# Mutating a helical minibinder against a sigma-70 region 2 domain protein

A tryptophan stands out on the stretch of target discussed here, its broad indole ring set on a helix among leucines and charged side chains. The target is an RNA polymerase sigma-70 region 2 domain-containing protein from a Planctomycetota bacterium, and the sequence may cover only one domain of it.

Target: MPTRIGFPETRWSLIGRLSLRPAEAAVVMDQYADSISRYLRLKLPNESDLEDVIQEVLLHLFEHPELMAAAEPGVGSRFRYLLMTLAWNEARNRLRERWRRQHREKPVLPDDGAQPAAPAPESSETMAMDRAWAESLLAQSWADVRAWASDGTLEAEIPELLEGHLVRGRNLRDLAAELKLPLATCHRRLARGRTWLQKAIVDRLRQAGEIPDGDDQADACSLLLEILKK

Starting binder: DRERRRLIKKVRKIFRRSQKRLRRIMRKRGEEVEEEEGSDSEEGRRRRRRRREEVIIEGLKAFIRLDLDFDFFFSYVKDIDIRR

Computed backbone of the complex, before any changes:
């Protein structure tokens, strides 16, 4: 089974049976910190202390990897659902404590007293989690392309060509004139940029355990598109 | 094989038409973002940075949808002049 790269068997199997070592916890948090942040911003769009709470939540999860090992995954559950549920619970706890401290009133009653499990697939919570995760993956893939242009792996004009053409809707002839490049060169560089963006997406999906190593790039992008349709 | 080529040509025409329409939409959206510049405060700068990122993400979603519509079209694009 080609699913063992980076972790034994599956991420659920590794986390459910073993405590994460510090190095593995750092890798997991590096992969998911941005997506957790985006999820919490989606859930709490008007909270004044939100950025501070997000930092506190991320640190708490990094310092307490055993929380992931204590959770029991449900059928069809994904690791990101567990992780974002843990983050949401911790964010709520910290906001309740801040609210109590500021108002000196009796605390809001806790949830029903049961530890929350990862939500069922296809719920409204998992749709929001999937959106935050997929958008984070795209943002990080875009950052990869920009980093490659900055370090010389890609031509420096490629991010500007991709942004101008894809995002701002400018035709390539106008962009070529602005950048003082031949139009044919802009066509080639745009095509190259598209290919490297796909590579960045595939690499990050593979790192997250969503596809096995060595799979076709097209299948990975199709998976992401399916997630984004929700 | 002749039927496959006919289908690919038809799909390419549809794809080019869709790309052209999408570029017009993204151009108008980009103009609206530029007109909404905010305050110089630290919070205003963060808000503008997040809005620019949202525009990038929406553009990337559109790119993925159009570039990956069909397996044979994606395979055809992959064969064009990418290798040099």
């Amino acid at each position: 089974m080609p699913t063992r790269i980076g972790f034994p068997e599956t991420r659920w199997s590794l986390i459910g049976r073993l405590s994460l070592r510090p190095a593995e916890a750092a890798v997991v948090m590096d992969q998911y910190a941005d997506s957790i942040s985006r999820y919490l911003r989606l859930k709490l769009p008007n909270e004044s202390d939100l950025e501070d709470v997000i930092q506190e939540v991320l640190l708490h999860l990094f310092e307490h990897p055993e929380l992931m090992a204590a959770a029991e995954p449900g059928v069809g559950s994904r690791f990101r659902y567990l992780l974002m549920t843990l983050a949401w619970n911790e964010a709520r706890n910290r906001l309740r404590e801040r609210w109590r401290r500021q108002h000196r009133e009796k605390p809001v009653l806790p949830d029903d007293g049961a530890q929350p499990a990862a939500p069922a697939p296809e719920s409204s919570e998992t749709m929001a989690m999937d959106r935050a995760w997929a958008e984070s993956l795209l943002a990080q893939s875009w950052a990869d392309v920009r980093a490659w242009a900055s370090d010389g792996t890609l031509e420096a004009e490629i991010p500007e060509l991709l942004e101008g053409h894809l995002v701002r809707g400018r035709n390539l002839r106008d962009l070529a004139a602005e950048l003082k490049l031949p139009l044919a060169t802009c066509h080639r560089r745009l095509a190259r940029g598209r290919t490297w963006l796909q590579k960045a997406i595939v690499d990050r999906l593979r790192q997250a355990g969503e596809i096995p190593d060595g799979d076709d790039q097209a299948d990975a992008c199709s998976l992401l598109l399916e997630i984004l349709k929700k | 094989d002749r039927e496959r080529r006919r289908l690919i040509k038809k799909v390419r025409k549809i794809f080019r038409r869709s790309q052209k329409r999408l570029r017009r939409i993204m151009r108008k959206r980009g103009e609206e973002v530029e007109e909404e510049e905010g305050s110089d405060s630290e919070e205003g700068r963060r808000r503008r940075r997040r809005r620019r990122e949202e525009v990038i993400i929406e553009g990337l979603k559109a790119f993925i949808r159009l570039d990956l519509d069909f397996d044979f079209f994606f395979s055809y694009v992959k064969d064009i002049d990418i290798r040099r």

All structures and binding outcomes below were computed, and none was measured. The starting 84-residue minibinder could not be placed reliably on the target, and it served as the first lead. Every mutation was made in the binder, and each design was compared with the current lead.

## 1. E34A and I82D

E34A with I82D left computed binding about where it was. The first removed a negative charge from binder helix 1, and the second replaced a hydrophobic loop residue with an acid. Neither this design nor the lead had a trustworthy pose, so there were no contacts to compare.

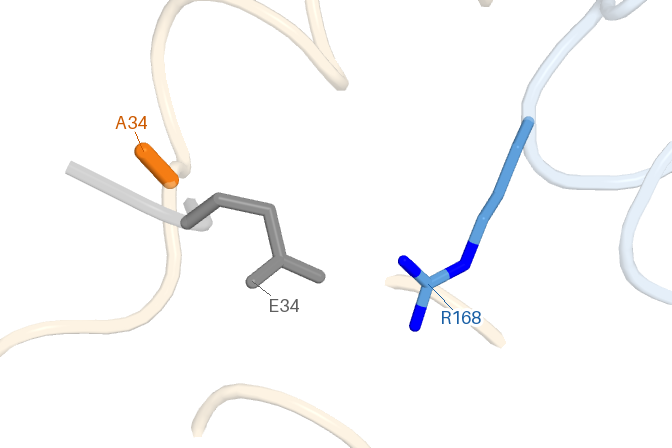
E34A near target R168, with the old side chain gray, the new one orange and target residues blue. Throughout, dashed lines are the polar contacts of just the one model drawn; the discussion ignores those that don't recur across predictions.

## 2. R27E and G30D

Combining R27E and G30D was expected to make little difference. Both made helix 1 more negative, one by reversing a charge and the other by putting a carboxylate where there had been no side chain. The binder's placement stayed uncertain, and the lead was kept.

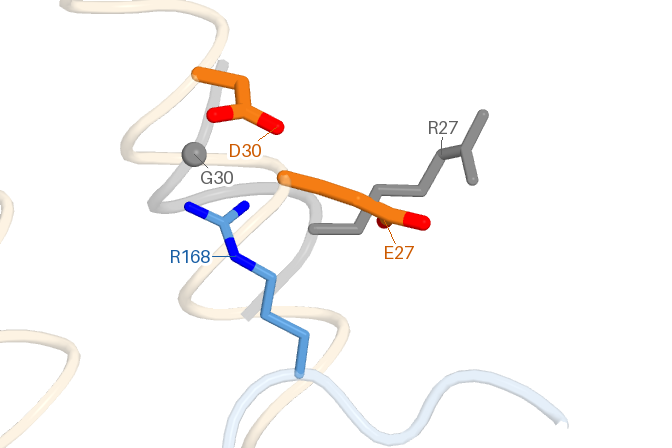
R27E and G30D with target R168, the old binder laid onto the new pose.

## 3. L68Y and I82L

With L68Y and I82L, computed binding again held roughly level. Tyrosine brought an aromatic ring and a hydroxyl to helix 2, while the loop mutation only rearranged the branching of a hydrophobic side chain. The model still did not settle on a binding mode.

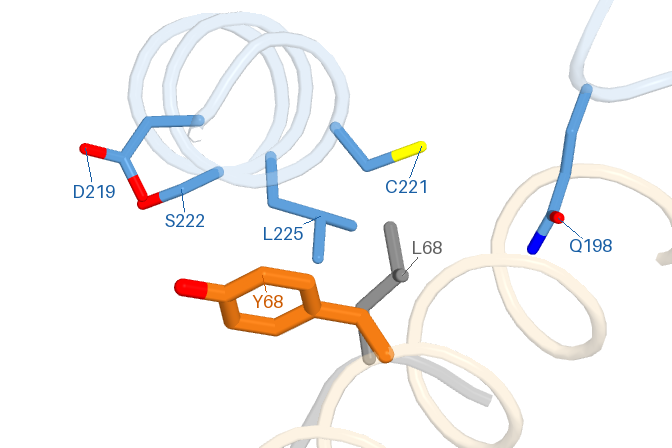
L68Y with target Q198, D219, C221, S222 and L225.

## 4. R23N and E53Q

R23N and E53Q together were expected neither to help nor to hurt. They replaced a positive charge in helix 1 and a negative one in helix 2 with neutral amides. No dependable interface emerged, and both were dropped.

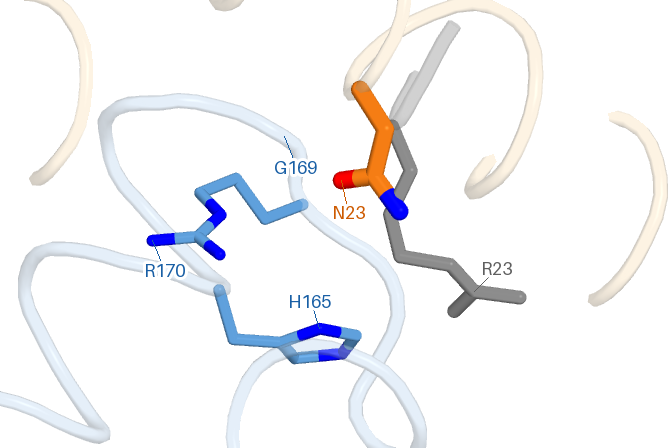
R23N with target H165, G169 and R170.

## 5. F63M and R65F

The pair F63M and R65F produced no real change in computed binding. In helix 2, a ring became a flexible hydrophobic chain, and a nearby arginine became a ring. The added hydrophobic surface was not enough to define a pose.

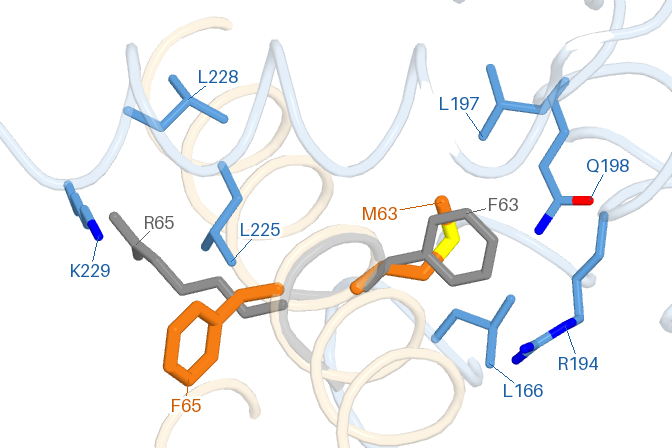
F63M and R65F with target residues including L166, R194, L225 and K229.

## 6. I64G and L68G

I64G with L68G was expected to hurt. The two positions lay about a turn apart on one face of helix 2. Glycine offers no side chain for packing and tends to destabilize helices, so either effect could have contributed, though there were no reliable contacts to check this against.

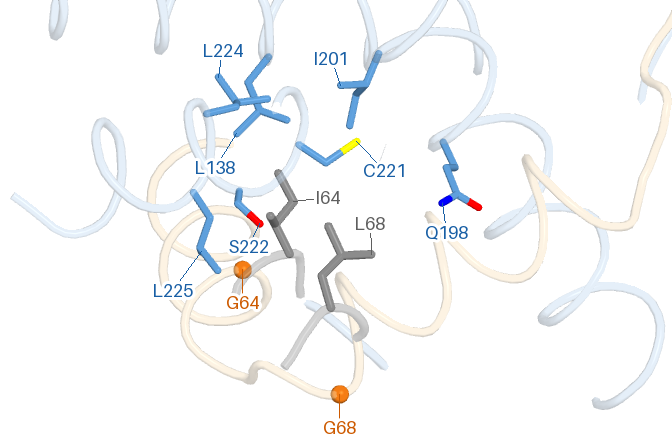
I64G and L68G with target residues including Q198, I201, C221 and L225.

## 7. M26L, R27E and R65A

After M26L, R27E and R65A, computed binding was essentially unchanged. The design swapped one hydrophobic residue in helix 1 for another and lost an arginine from each helix. Its position on the target remained unresolved, and the starting sequence stayed the lead.

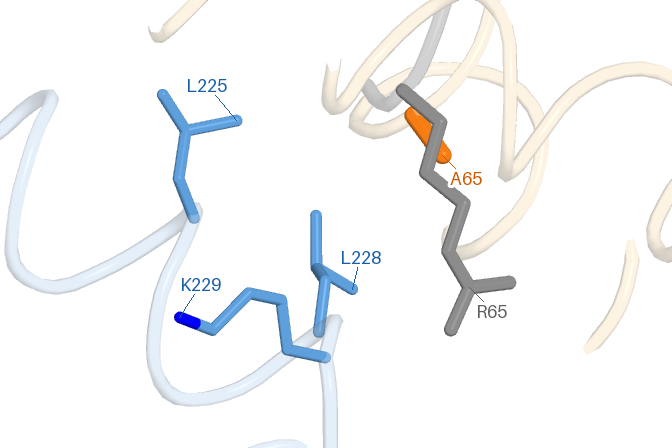
R65A with target L225, L228 and K229.

## 8. E34D and S75R

E34D and S75R sent computed binding up. The binder now had a credible pose, in which D34 on helix 1 formed a salt bridge with target R168 and R75 on helix 2 just grazed target A218.

Aspartate carries the same charge as glutamate on a shorter arm, which may have suited the distance to the target arginine. That was only an inference, since the mutations arrived together and the earlier lead offered no contacts for comparison. Both were carried forward in the new lead.

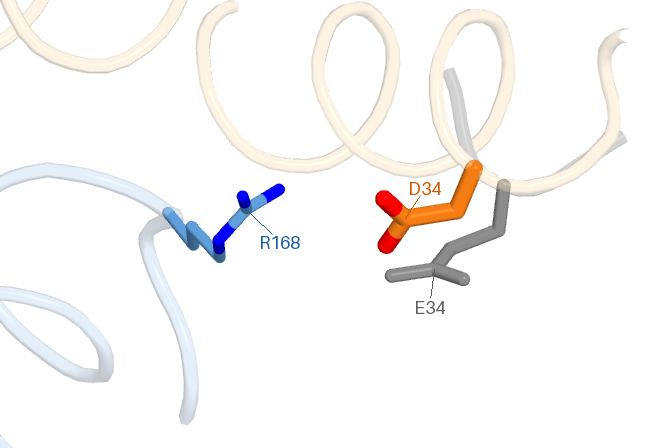
E34D with target R168.

## 9. G30R, I56M and F72L

Computed binding went down with G30R, I56M and F72L, and the pose became uncertain again. In the current lead, binder G30 had brushed target R168, I56 had rested against target W142, E163 and V167, and F72 had made no consistent contact.

An arginine at 30 may have crowded and repelled target R168, and flexible methionine may have fitted the tryptophan less snugly than branched isoleucine. The design could not separate these possibilities, and it was discarded.

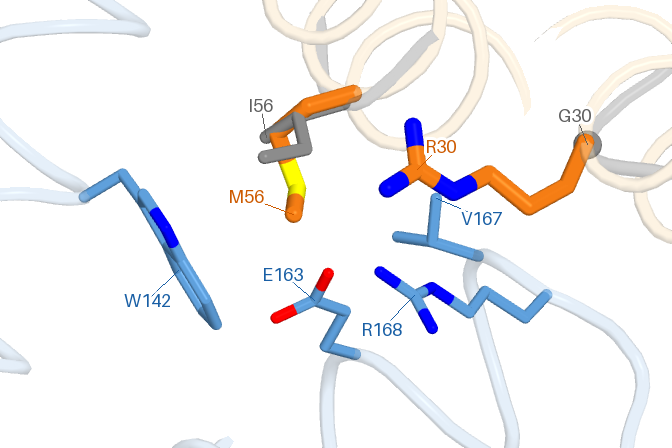
I56M and G30R with target W142, E163, V167 and R168.

## 10. I57H and D69F

I57H with D69F was expected to hurt badly. Binder I57 had packed against target E135, while D69 had made only glancing contact with target L225. The variant had no reliable pose.

Histidine is flat and polar, so it may have been a poor substitute for a compact hydrophobic side chain. Phenylalanine at 69 also added considerable bulk at the edge of the interface and could have shared the blame. The lead stood.

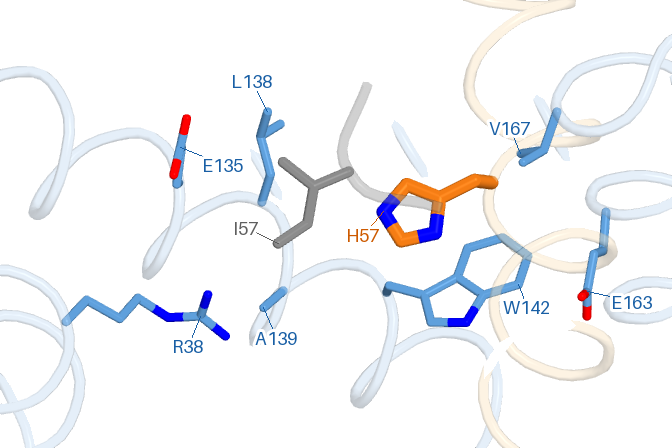
I57H with target residues including E135, L138, A139 and W142, the variant laid onto the earlier design's pose.

## 11. K61T and L68V

With K61T and L68V, computed binding went up sharply. Binder K61 had formed a salt bridge with target E135 and packed on L228, but it also sat close to the like charge of target R131. T61 instead lay against target L138. At binder position 68, leucine had touched target C221 and L225, and valine kept the L225 contact.

The pose also shifted. Binder Q19 gained a hydrogen bond to target R194, and binder R50 came to rest on target R41. Binder M26 moved from target R168 to V167, binder R23 left target G169, and the backbone hydrogen bond between binder R27 and target R168 was lost.

Two shorter side chains may have let helix 2 settle more comfortably, with relief of the charge repulsion as a further benefit. Neither mutation was tested alone, and both entered the new lead.

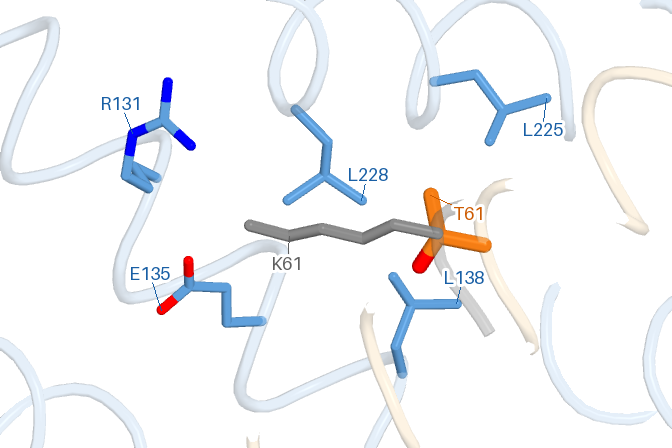
K61T with target R131, E135, L138, L225 and L228.

## 12. R50D, L60W and T61F

R50D, L60W and T61F brought computed binding down steeply, leaving no dependable pose. Binder L60 had nestled against target W142, V167 and L197, and T61 against target L138. Two large rings at these neighboring positions probably overfilled the space.

Binder R50 had lain against target R41, despite their like charges, while forming a salt bridge with target E51. Aspartate would reverse both electrostatic relationships, so its share of the loss was unclear. None of the three was kept.

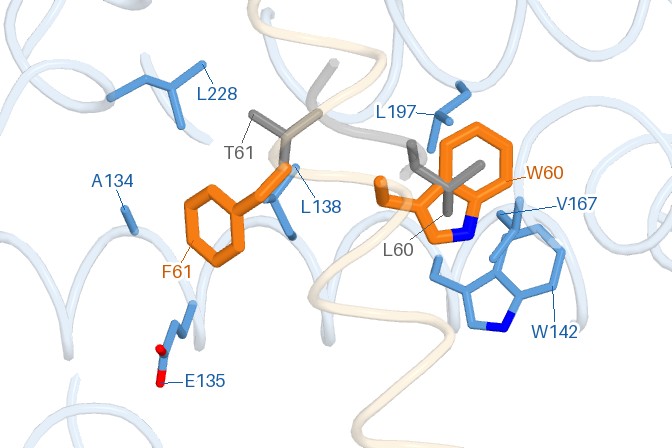
L60W and T61F with target residues including L138, W142, V167 and L197.

## 13. G30A, I64L and R65E

The combination of G30A, I64L and R65E was expected to help. Binder G30 had lacked a stable contact in the current lead, whereas A30 lightly touched target V167 and R168. Binder I64 had packed on target L197 and Q198, and L64 reached target Q198, I201, C221 and L225.

Binder R65 had hydrogen bonded to the backbone of target L225. E65 gave up that bond, kept its packing on the leucine and formed a salt bridge with target K229. Broader hydrophobic packing, a complementary charge and alanine's preference for helices were all plausible contributors. All three mutations were carried forward.

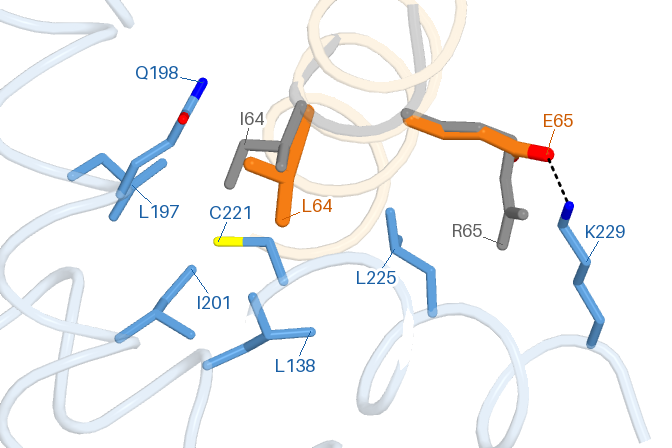
I64L and R65E with target residues including Q198, I201, C221, L225 and K229.

## 14. F63A and F72R

F63A and F72R left computed binding much the same. Alanine at binder position 63 still touched target L166, as phenylalanine had. Binder F72 had packed on target D219 and S222, and R72 replaced this with a salt bridge to D219 and a hydrogen bond to S222.

Elsewhere, binder T61 traded target L138 for L228, binder I57 lost target W142, and binder Q19 lost its bond to target R194. The gains and losses may simply have canceled, so the current lead was retained.

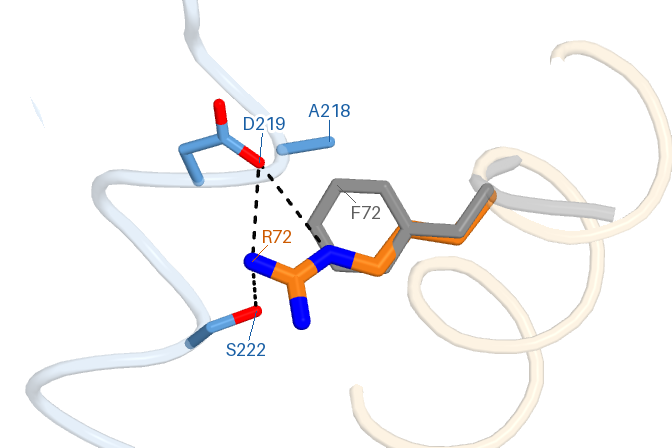
F72R with target A218, D219 and S222.

## 15. I57L and L60N

I57L with L60N was expected to hurt severely, and the binder could no longer be placed with confidence. In the current lead, binder I57 had packed on target L138, A139 and W142, and L60 on target W142 and V167.

Asparagine would put a polar amide against a hydrophobic surface, which seemed the likelier cause. Leucine at 57 changed the branching beside the same tryptophan, however, and could not be cleared. Both mutations were rejected.

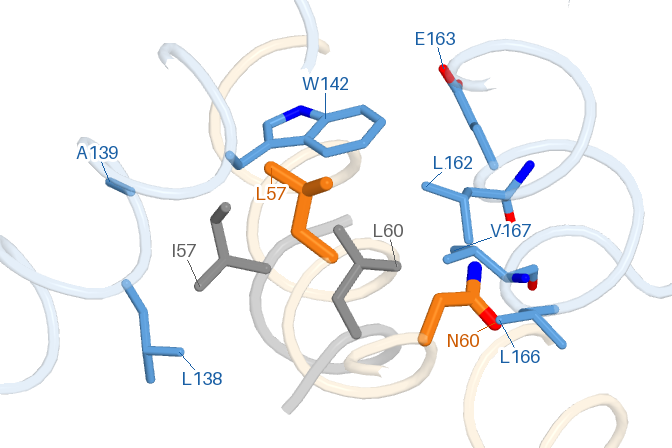
L60N and I57L with target residues including L138, A139, W142 and V167, the variant laid onto the earlier design's pose.

## What the predictions favored

Design 13 was the best overall, with a confidently modelled interface and far better computed binding than the start. It carried G30A, E34D, K61T, I64L, R65E, L68V and S75R.

Final binder: DRERRRLIKKVRKIFRRSQKRLRRIMRKRAEEVDEEEGSDSEEGRRRRRRRREEVIIEGLTAFLELDVDFDFFFRYVKDIDIRR

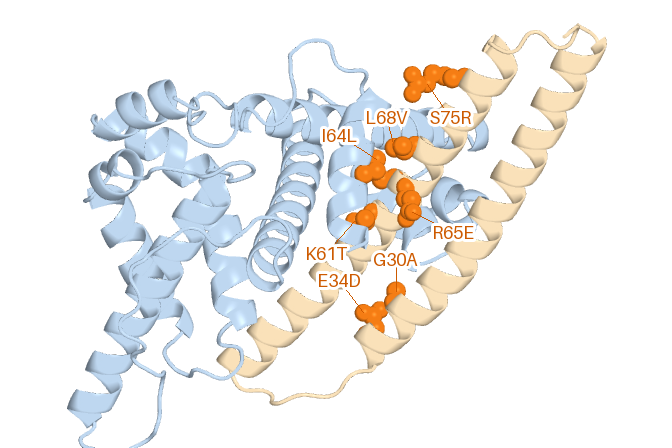
The whole final complex, with the target pale blue, the binder pale orange and side chains that differ from the start as orange spheres.

The predictions favored a mostly aliphatic face on binder helix 2. Binder I56, I57 and L60 gathered around target W142, with small T61 against target L138. Farther along, binder L64 and V68 packed around target L225. Binder F63 and F72 also made contact, but replacing them together was tolerated.

Around this core, the favored design matched the target's charges. Binder D34, E65 and D67 paired with target R168, K229 and R194, while binder R50 met target E51 and binder R75 reached target D216 and D219. Helix 1 also supplied Q19 as a hydrogen bond partner for target R194, M26 against target V167, and a small alanine at 30.

Because mutations always came in groups, the warnings apply to combinations. The predictions argued against designs with bulky rings at binder positions 60 and 61, polar residues at 57 or 60, arginine at 30 alongside methionine at 56, or glycines at 64 and 68. They favored medium-sized hydrophobic side chains around the target's tryptophan, with complementary charges at the rim.